User: Here is an antibody Fv and its target, alcohol dehydrogenase. How does the starting design sit?

Target: MLGRLCSKVACAREAVTTLTYDYGDQMAVVGPLGAGNDPHAHDLCAIHTGRLSVPKGWVVVRHETLRA

Starting design: VH: EVQLVQSGRGLVRPGGSLRLSCAASGFNFNITDLSWVRQGPGMGLEWVSTIMLILDLEYYVDSVKGRFTISRDNSKDTLFLHMTSLRAEDTAVYYCAKDSGEKGSDKGFDSWGQGTLVTVSS VL: DIVMTQSPSTLSASVGDRVTITCRASQSIYSYLAWYQQKPGKAPKLLMYKTSNRHTGVPSRFSGSGSGTEFTLTISSLQTDDFATYYCQKEDPKSSTFGPGTKVEIK

Folding the sequences together gives this model.
């Protein structure tokens, strides 16, 4: 079975979250895996979700269900 | 004034390697998605690769996956394309480009470099 | 994998003509489409983004419309500066695919 893969290059792990962002608002949002049809949404595995870092001054919003 | 100034032309043999550079000024490089686009002789535009601000996510057209690597150096405001295992069909003018930087890729590629001719021939 | 196509591939027109160029996507790209103009030996210039928004400095004779899988670029009254090749592009950082281009030539 082929699930959706992590968007980080050379990562072969299955994606578990979807990252969205807005450079103008300086905001990143990580939530449950989305529908997969948004060009501004990117899928991440658990490891790269945990490592997510953003530029200085950005807000990161993480949905609690992602930690289960 | 926004400027993207690219490295000079390259001539390589098939199987060879080359690194292109694109020096940026006049915008906030650190919050901008950056791309490479190529155009073969007499051909249309082909998107090659994009590197995003977020997580330095990298995306590639299928024909270059595993051979080309996009990267950036935020301390020098410079975008790179490292090309390996080059083939005759990679012969093209390579452009670097940026989007407007405020909303990611929703404002198109609003500034372009002058182009770098890469010739792959035996 | 979304294929972008354009029609016509070449178009002959006179100054003052209304010119319409079509771009089609093999699957819906919603409104995420840009248009570019390119003259020989030059880098492309952005004309339109997100279907219908003109980039700063682009003359009002250029307009874009469409959604989903079919999009048009219209030049309401062609000027001498408008003879060029026009490309559409899917605005998706994962695969920012261009159409094959439409060359607008003097009749």
């Amino acid at each position: 079975m082929l699930g959706r893969l992590c968007s980080k290059v050379a990562c072969a792990r299955e994606a578990v979250t979807t990252l969205t962002y807005d450079y103008g608002d300086q905001m990143a949002v990580v939530g449950p895996l989305g529908a997969g049809n948004d060009p501004h949404a990117h899928d991440l595995c658990a490891i790269h979700t945990g490592r997510l870092s953003v530029p200085k001054g950005w807000v990161v919003v993480r949905h609690e269900t992602l930690r289960a | 004034e926004v400027q993207l100034v690219q490295s000079g032309r390259g001539l390589v043999r098939p199987g060879g390697s080359l690194r292109l550079s694109c020096a940026a000024s006049g915008f906030n490089f650190n919050i901008t998605d950056l791309s490479w686009v190529r155009q073969g002789p007499g051909m249309g535009l082909e998107w090659v690769s994009t590197i995003m601000l977020i997580l330095d996510l990298e995306y590639y057209v299928d024909s270059v996956k595993g051979r080309f690597t996009i990267s950036r150096d935020n301390s020098k405001d410079t975008l790179f394309l490292h090309m390996t295992s080059l083939r005759a069909e990679d012969t093209a003018v390579y452009y670097c480009a940026k989007d407007s930087g405020e909303k990611g890729s929703d404002k198109g590629f609003d500034s372009w470099g002058q182009g770098t001719l890469v010739t792959v021939s035996s | 994998d979304i294929v972008m196509t354009q029609s016509p591939s070449t178009l002959s027109a006179s100054v003052g003509d209304r010119v319409t160029i079509t771009c089609r996507a093999s699957q819906s790209i919603y409104s995420y489409l840009a248009w570019y103009q390119q003259k020989p030996g030059k880098a492309p210039k952005l004309l339109m983004y997100k279907t219908s928004n003109r980039h700063t400095g682009v003359p009002s004779r250029f307009s874009g419309s469409g959604s989903g899988t079919e999009f048009t670029l219209t030049i309401s009254s062609l000027q001498t500066d408008d003879f060029a090749t026009y490309y559409c592009q899917k605005e998706d950082p994962k695969s920012s695919t261009f159409g094959p281009g439409t060359k607008v030539e003097i009749k």

Advisor: VH CDR-H2 lays hydrophobic side chains against target L19, Y21, H42, L44 and W58. VH K103 forms a salt bridge with target D22, while VL covers the target loop from N37 to A41. All structures and binding effects here are computed, not measured. Numbering runs sequentially along each chain; binder residues carry VH or VL, and unprefixed residues are the target's.

User: What do VH M52I and VH L55V do?

Advisor: Predicted binding is improved, making this the parent, the design to beat. VH I52 keeps methionine's contacts with Y21 and H42. VH V55 retains L52, trades L44 for L19 and loses a backbone hydrogen bond to K8. Compact, branched side chains may suit this surface, though neither substitution is tested alone.

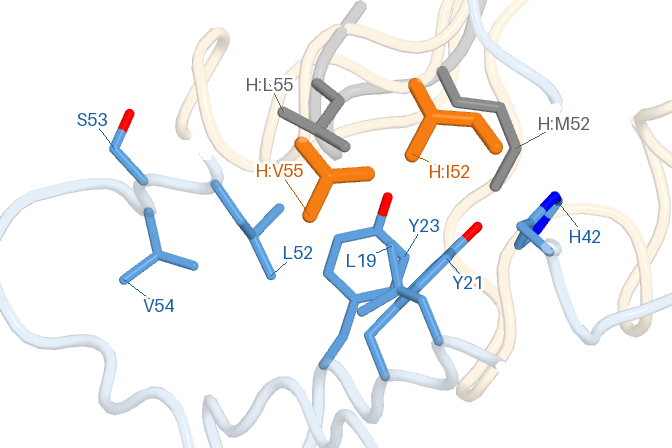
VH M52I and VH L55V near target L19, Y21, H42 and L52, with old side chains gray, new ones orange and target residues blue. Only one of the repeated predictions is pictured each time, with dashes for its possible hydrogen bonds; the text follows the consensus of the predictions, so the two can differ.

User: And VH I52V with VH D106S?

Advisor: The pair ranks worse. Valine, one carbon shorter, reaches Y21 but not H42. VH S106 gains a backbone hydrogen bond to H40, apparently too little compensation.

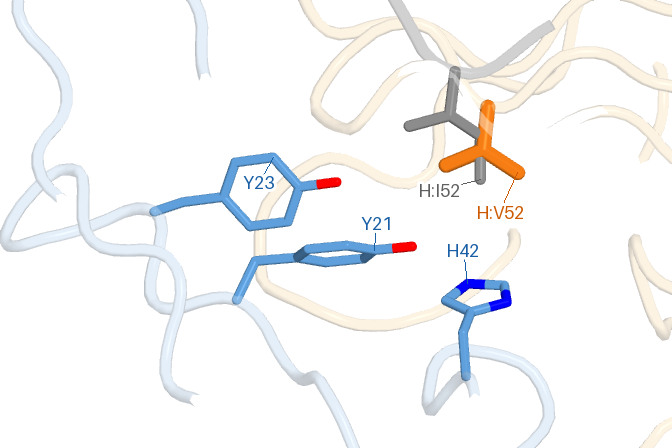
VH I52V beside target Y21, Y23 and H42.

User: How about VH I31L, VL Y32R and VL D92L?

Advisor: This is expected to be a weaker binder. VH L31 keeps Y23 and W58 but misses P55. Without its aromatic ring, VL 32 loses H40, and VL L92 leaves P39. Any of these losses could contribute.

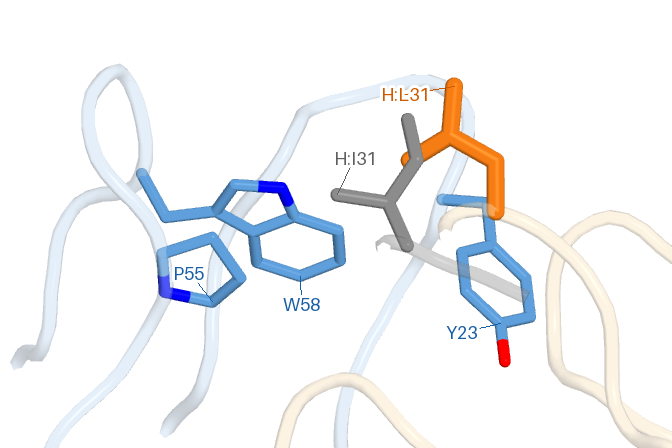
VH I31L with target Y23, P55 and W58.

User: What about VH Y59W and VL D92E?

Advisor: Predicted binding is sharply reduced. The parent's tyrosine hydrogen-bonds to S7 and H42; tryptophan, bulkier and lacking the hydroxyl, only rests against H42. VL E92 still meets P39, so the tyrosine seems the likelier loss.

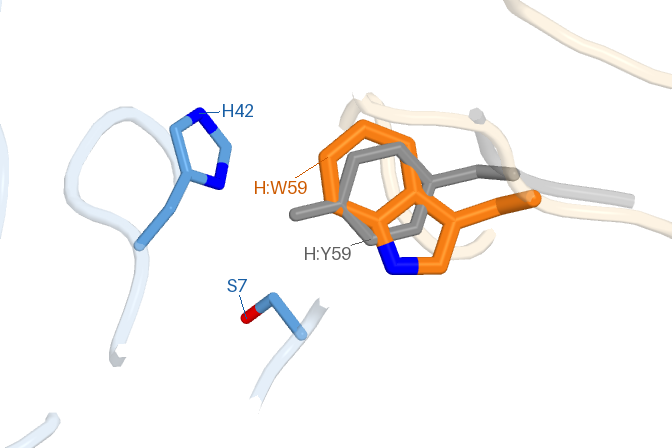
VH Y59W beside target S7 and H42.

User: Suppose the round combines VH I52A, VH D56R and VH D106E.

Advisor: It ranks far worse. Alanine hardly reaches Y21 or H42. VH D56 has a salt bridge and a backbone hydrogen bond with K8; arginine, positive like the lysine, loses both. VH 106 remains marginal at H40.

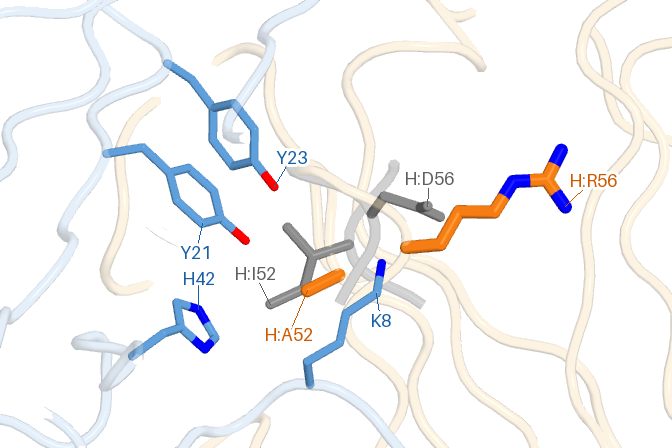
VH I52A and VH D56R near target K8, Y21 and H42.

User: And VH I54M with VH D56E?

Advisor: Predicted binding is reduced. Methionine keeps Y21, Y23, P55 and W58 and adds V54. Glutamate preserves the charge and backbone bond but loses the K8 salt bridge, suggesting that length matters too.

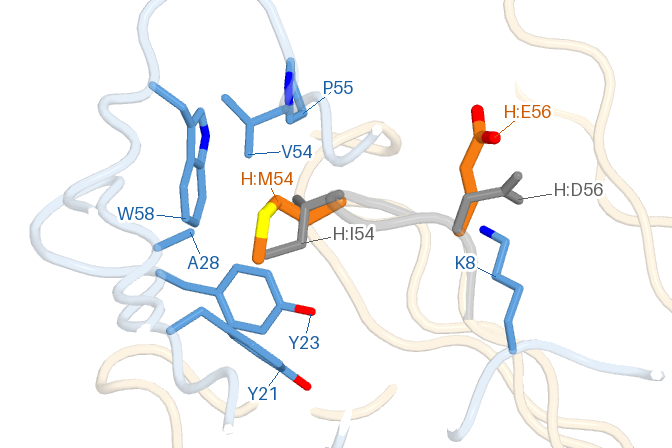
VH I54M and VH D56E among target K8, Y21, Y23, V54, P55 and W58.

User: What comes of VH T32S, VH S105R and VL Y30W?

Advisor: Predicted binding is essentially unchanged, and the parent stays. Both VH positions have little target contact before or after. VL W30 gives up tyrosine's hydrogen bond to the N37 backbone and its contact with P39, so these may be dispensable.

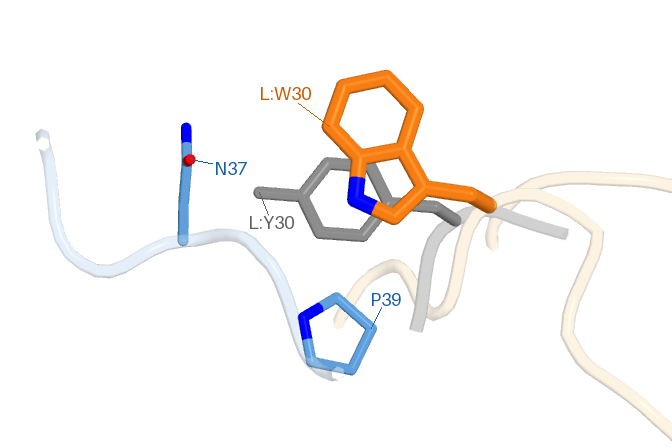
VL Y30W near target N37 and P39.

User: How do VH I54L, VH G104S and VH S105L fare?

Advisor: They rank better and are carried forward. VH L54 keeps isoleucine's partners, and VH 104 stays peripheral. VH L105 now lies against Y21, Y23 and H40, where serine only grazed H40. VH I31 gains a backbone hydrogen bond to Y23, and VH D106 bonds to H40, though VH D33 loses its bond to Y23. Covering those rings plausibly helps, but credit cannot be separated.

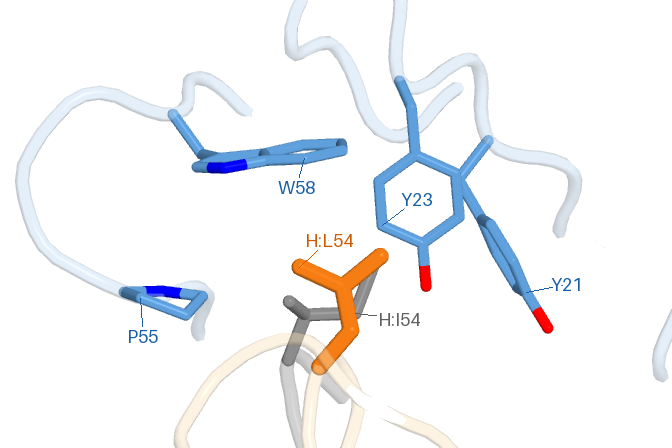
VH I54L with target Y21, Y23, P55 and W58.

User: What about VH I31L with VH D56Y?

Advisor: A weaker binder is expected. Leucine again misses P55 and also loses the backbone bond to Y23. Neutral tyrosine keeps the backbone bond to K8 but cannot form the salt bridge.

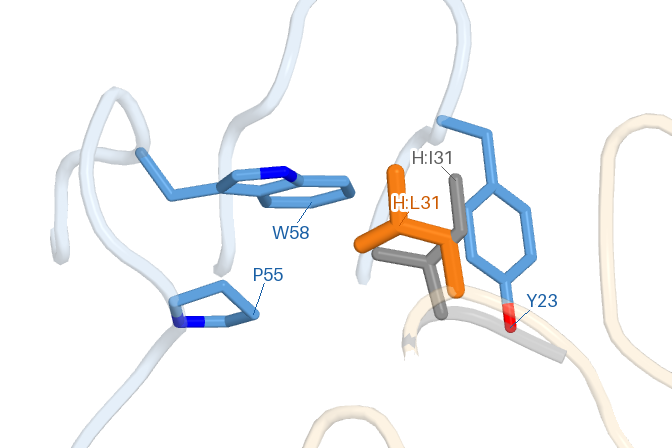
VH I31L beside target Y23, P55 and W58.

User: And VH L57D, VH Y59W and VL D92S?

Advisor: The design ranks far worse. Its placement is too uncertain to read new contacts. In the parent, VH L57 and VH Y59 together cover S7, K8 and H42, and VL D92 meets P39. Adding charge and bulk to that VH patch may disrupt it.

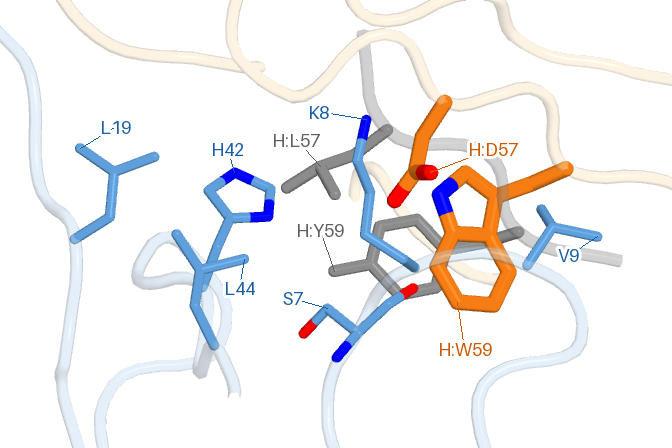
VH L57D and VH Y59W near target S7, K8 and H42.

User: What happens with VH I52T and VL E91K?

Advisor: Predicted binding drops steeply. Threonine exchanges isoleucine's H42 contact for contact and a hydrogen bond with Y21, while VH I31 and VH L54 lose interactions with Y23. VL 91 hardly meets the target either way, although its charge reversal could matter.

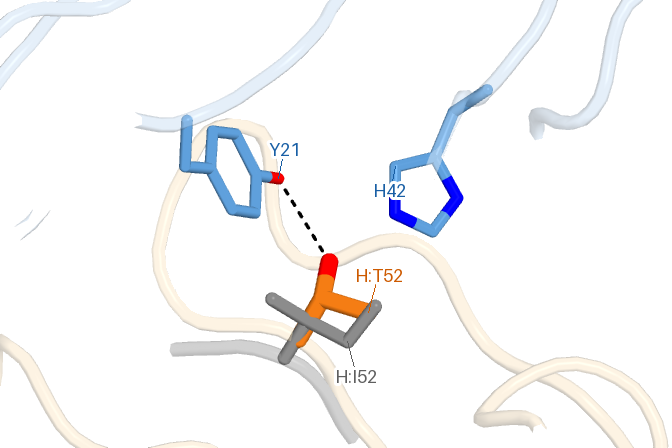
VH I52T with target Y21 and H42.

User: How about VH I31V and VH D106S?

Advisor: This ranks worse than the parent. Valine keeps W58 and the backbone bond to Y23 but no longer nestles against Y23 or P55. Serine loses aspartate's hydrogen bond to H40. Both shorter side chains seem to fall short.

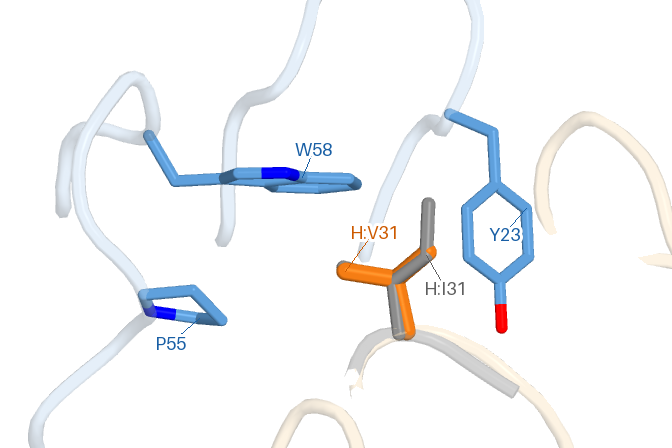
VH I31V near target Y23, P55 and W58.

User: And VH I52F with VH S104I?

Advisor: That is expected to be a much weaker binder. Phenylalanine still meets H42, and VH I104 loses serine's faint touch on Y23. Nearby, VH L54 loses Y23 and VH L105 loses Y21, perhaps because added bulk displaces the loops.

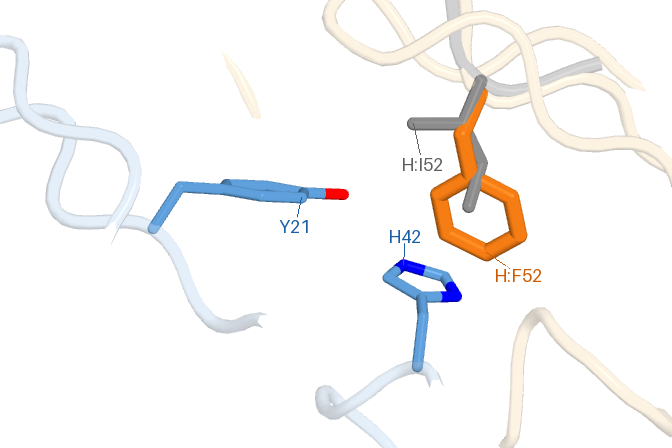
VH I52F beside target Y21 and H42.

User: What do VH G101Q and VH E102I give?

Advisor: Predicted binding is reduced. Both original residues only brush Y23; glutamine does likewise and isoleucine drifts off. VH L105 loses Y21 and Y23, so replacing the flexible glycine or its neighbor may reshape CDR-H3.

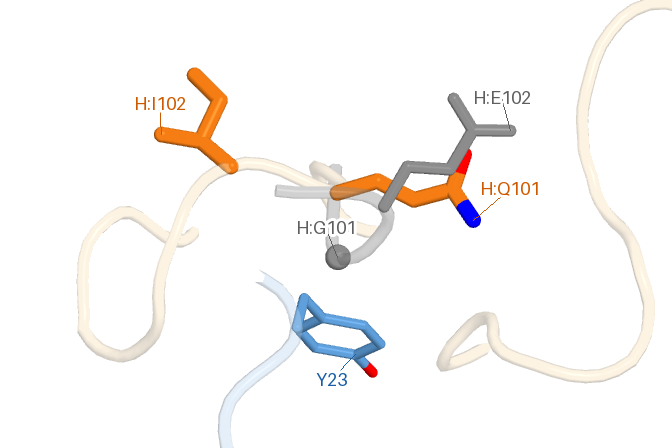
VH G101Q and VH E102I near target Y23.

User: What about VH I31K and VH I52L?

Advisor: Together they rank far worse. Lysine touches Y23 but loses the backbone bond, P55 and W58, a nonpolar patch ill suited to charge. VH L52 keeps H42, yet VH L105 loses Y21, Y23 and H40, and VH E102 approaches the like-charged D22.

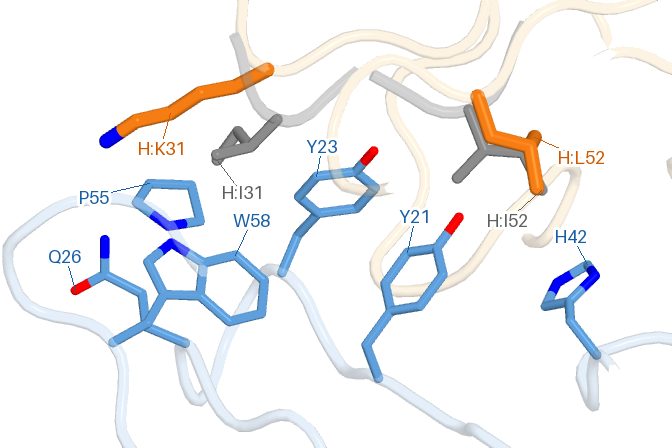
VH I31K and VH I52L among target Y21, Y23, H42, P55 and W58.

User: And VH N30R with VH D33T?

Advisor: A stronger binder is expected, and both are kept. Before and after, VH 30 only skims P55 and VH 33 only skims Y23, while VH L105 loses Y23. The contacts do not explain the gain.

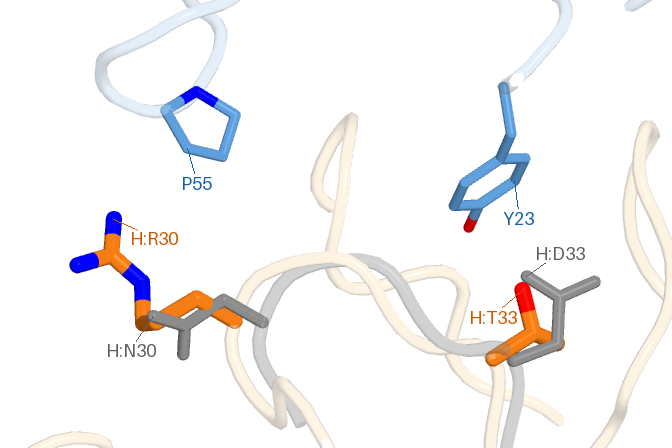
VH N30R and VH D33T near target Y23 and P55.

User: Which design is best overall?

Advisor: This one, which ranks far better than the start. It carries N30R, D33T, M52I, I54L, L55V, G104S and S105L, all in VH.

Final design: VH: EVQLVQSGRGLVRPGGSLRLSCAASGFNFRITTLSWVRQGPGMGLEWVSTIILLVDLEYYVDSVKGRFTISRDNSKDTLFLHMTSLRAEDTAVYYCAKDSGEKSLDKGFDSWGQGTLVTVSS VL: DIVMTQSPSTLSASVGDRVTITCRASQSIYSYLAWYQQKPGKAPKLLMYKTSNRHTGVPSRFSGSGSGTEFTLTISSLQTDDFATYYCQKEDPKSSTFGPGTKVEIK

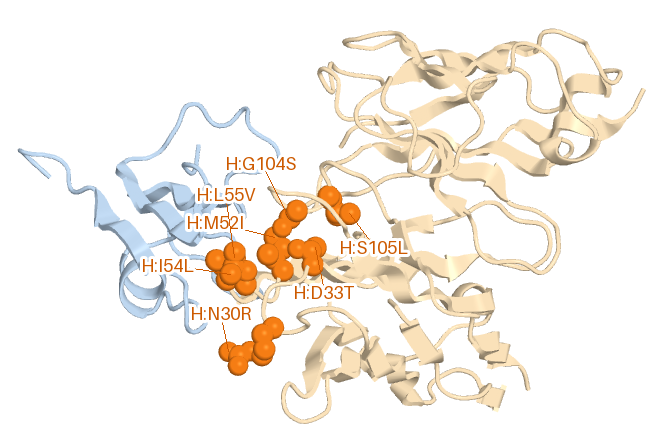
The whole final complex, with the target pale blue, the binder pale orange and side chains differing from the start as orange spheres.

User: So what does this target want?

Advisor: The predictions favor medium-sized aliphatic side chains over L19, Y21, Y23, P55 and W58: isoleucine at VH 31 and 52, leucine at VH 54 and valine at VH 55. They favor VH D56 opposite K8, with VH L57 and VH Y59 against S7 and H42. VL Y32 covers P39 and H40, and VL K94 hydrogen-bonds to that loop's backbone. VH L105 arrives in an improving round but has no steady contact in the final, confidently modelled interface, where VH S104 bonds to Y21.

Since substitutions always come in groups, individual blame is inferred. Still, the predictions argue against replacing either isoleucine, even conservatively, giving up the K8 salt bridge, or putting tryptophan at VH 59.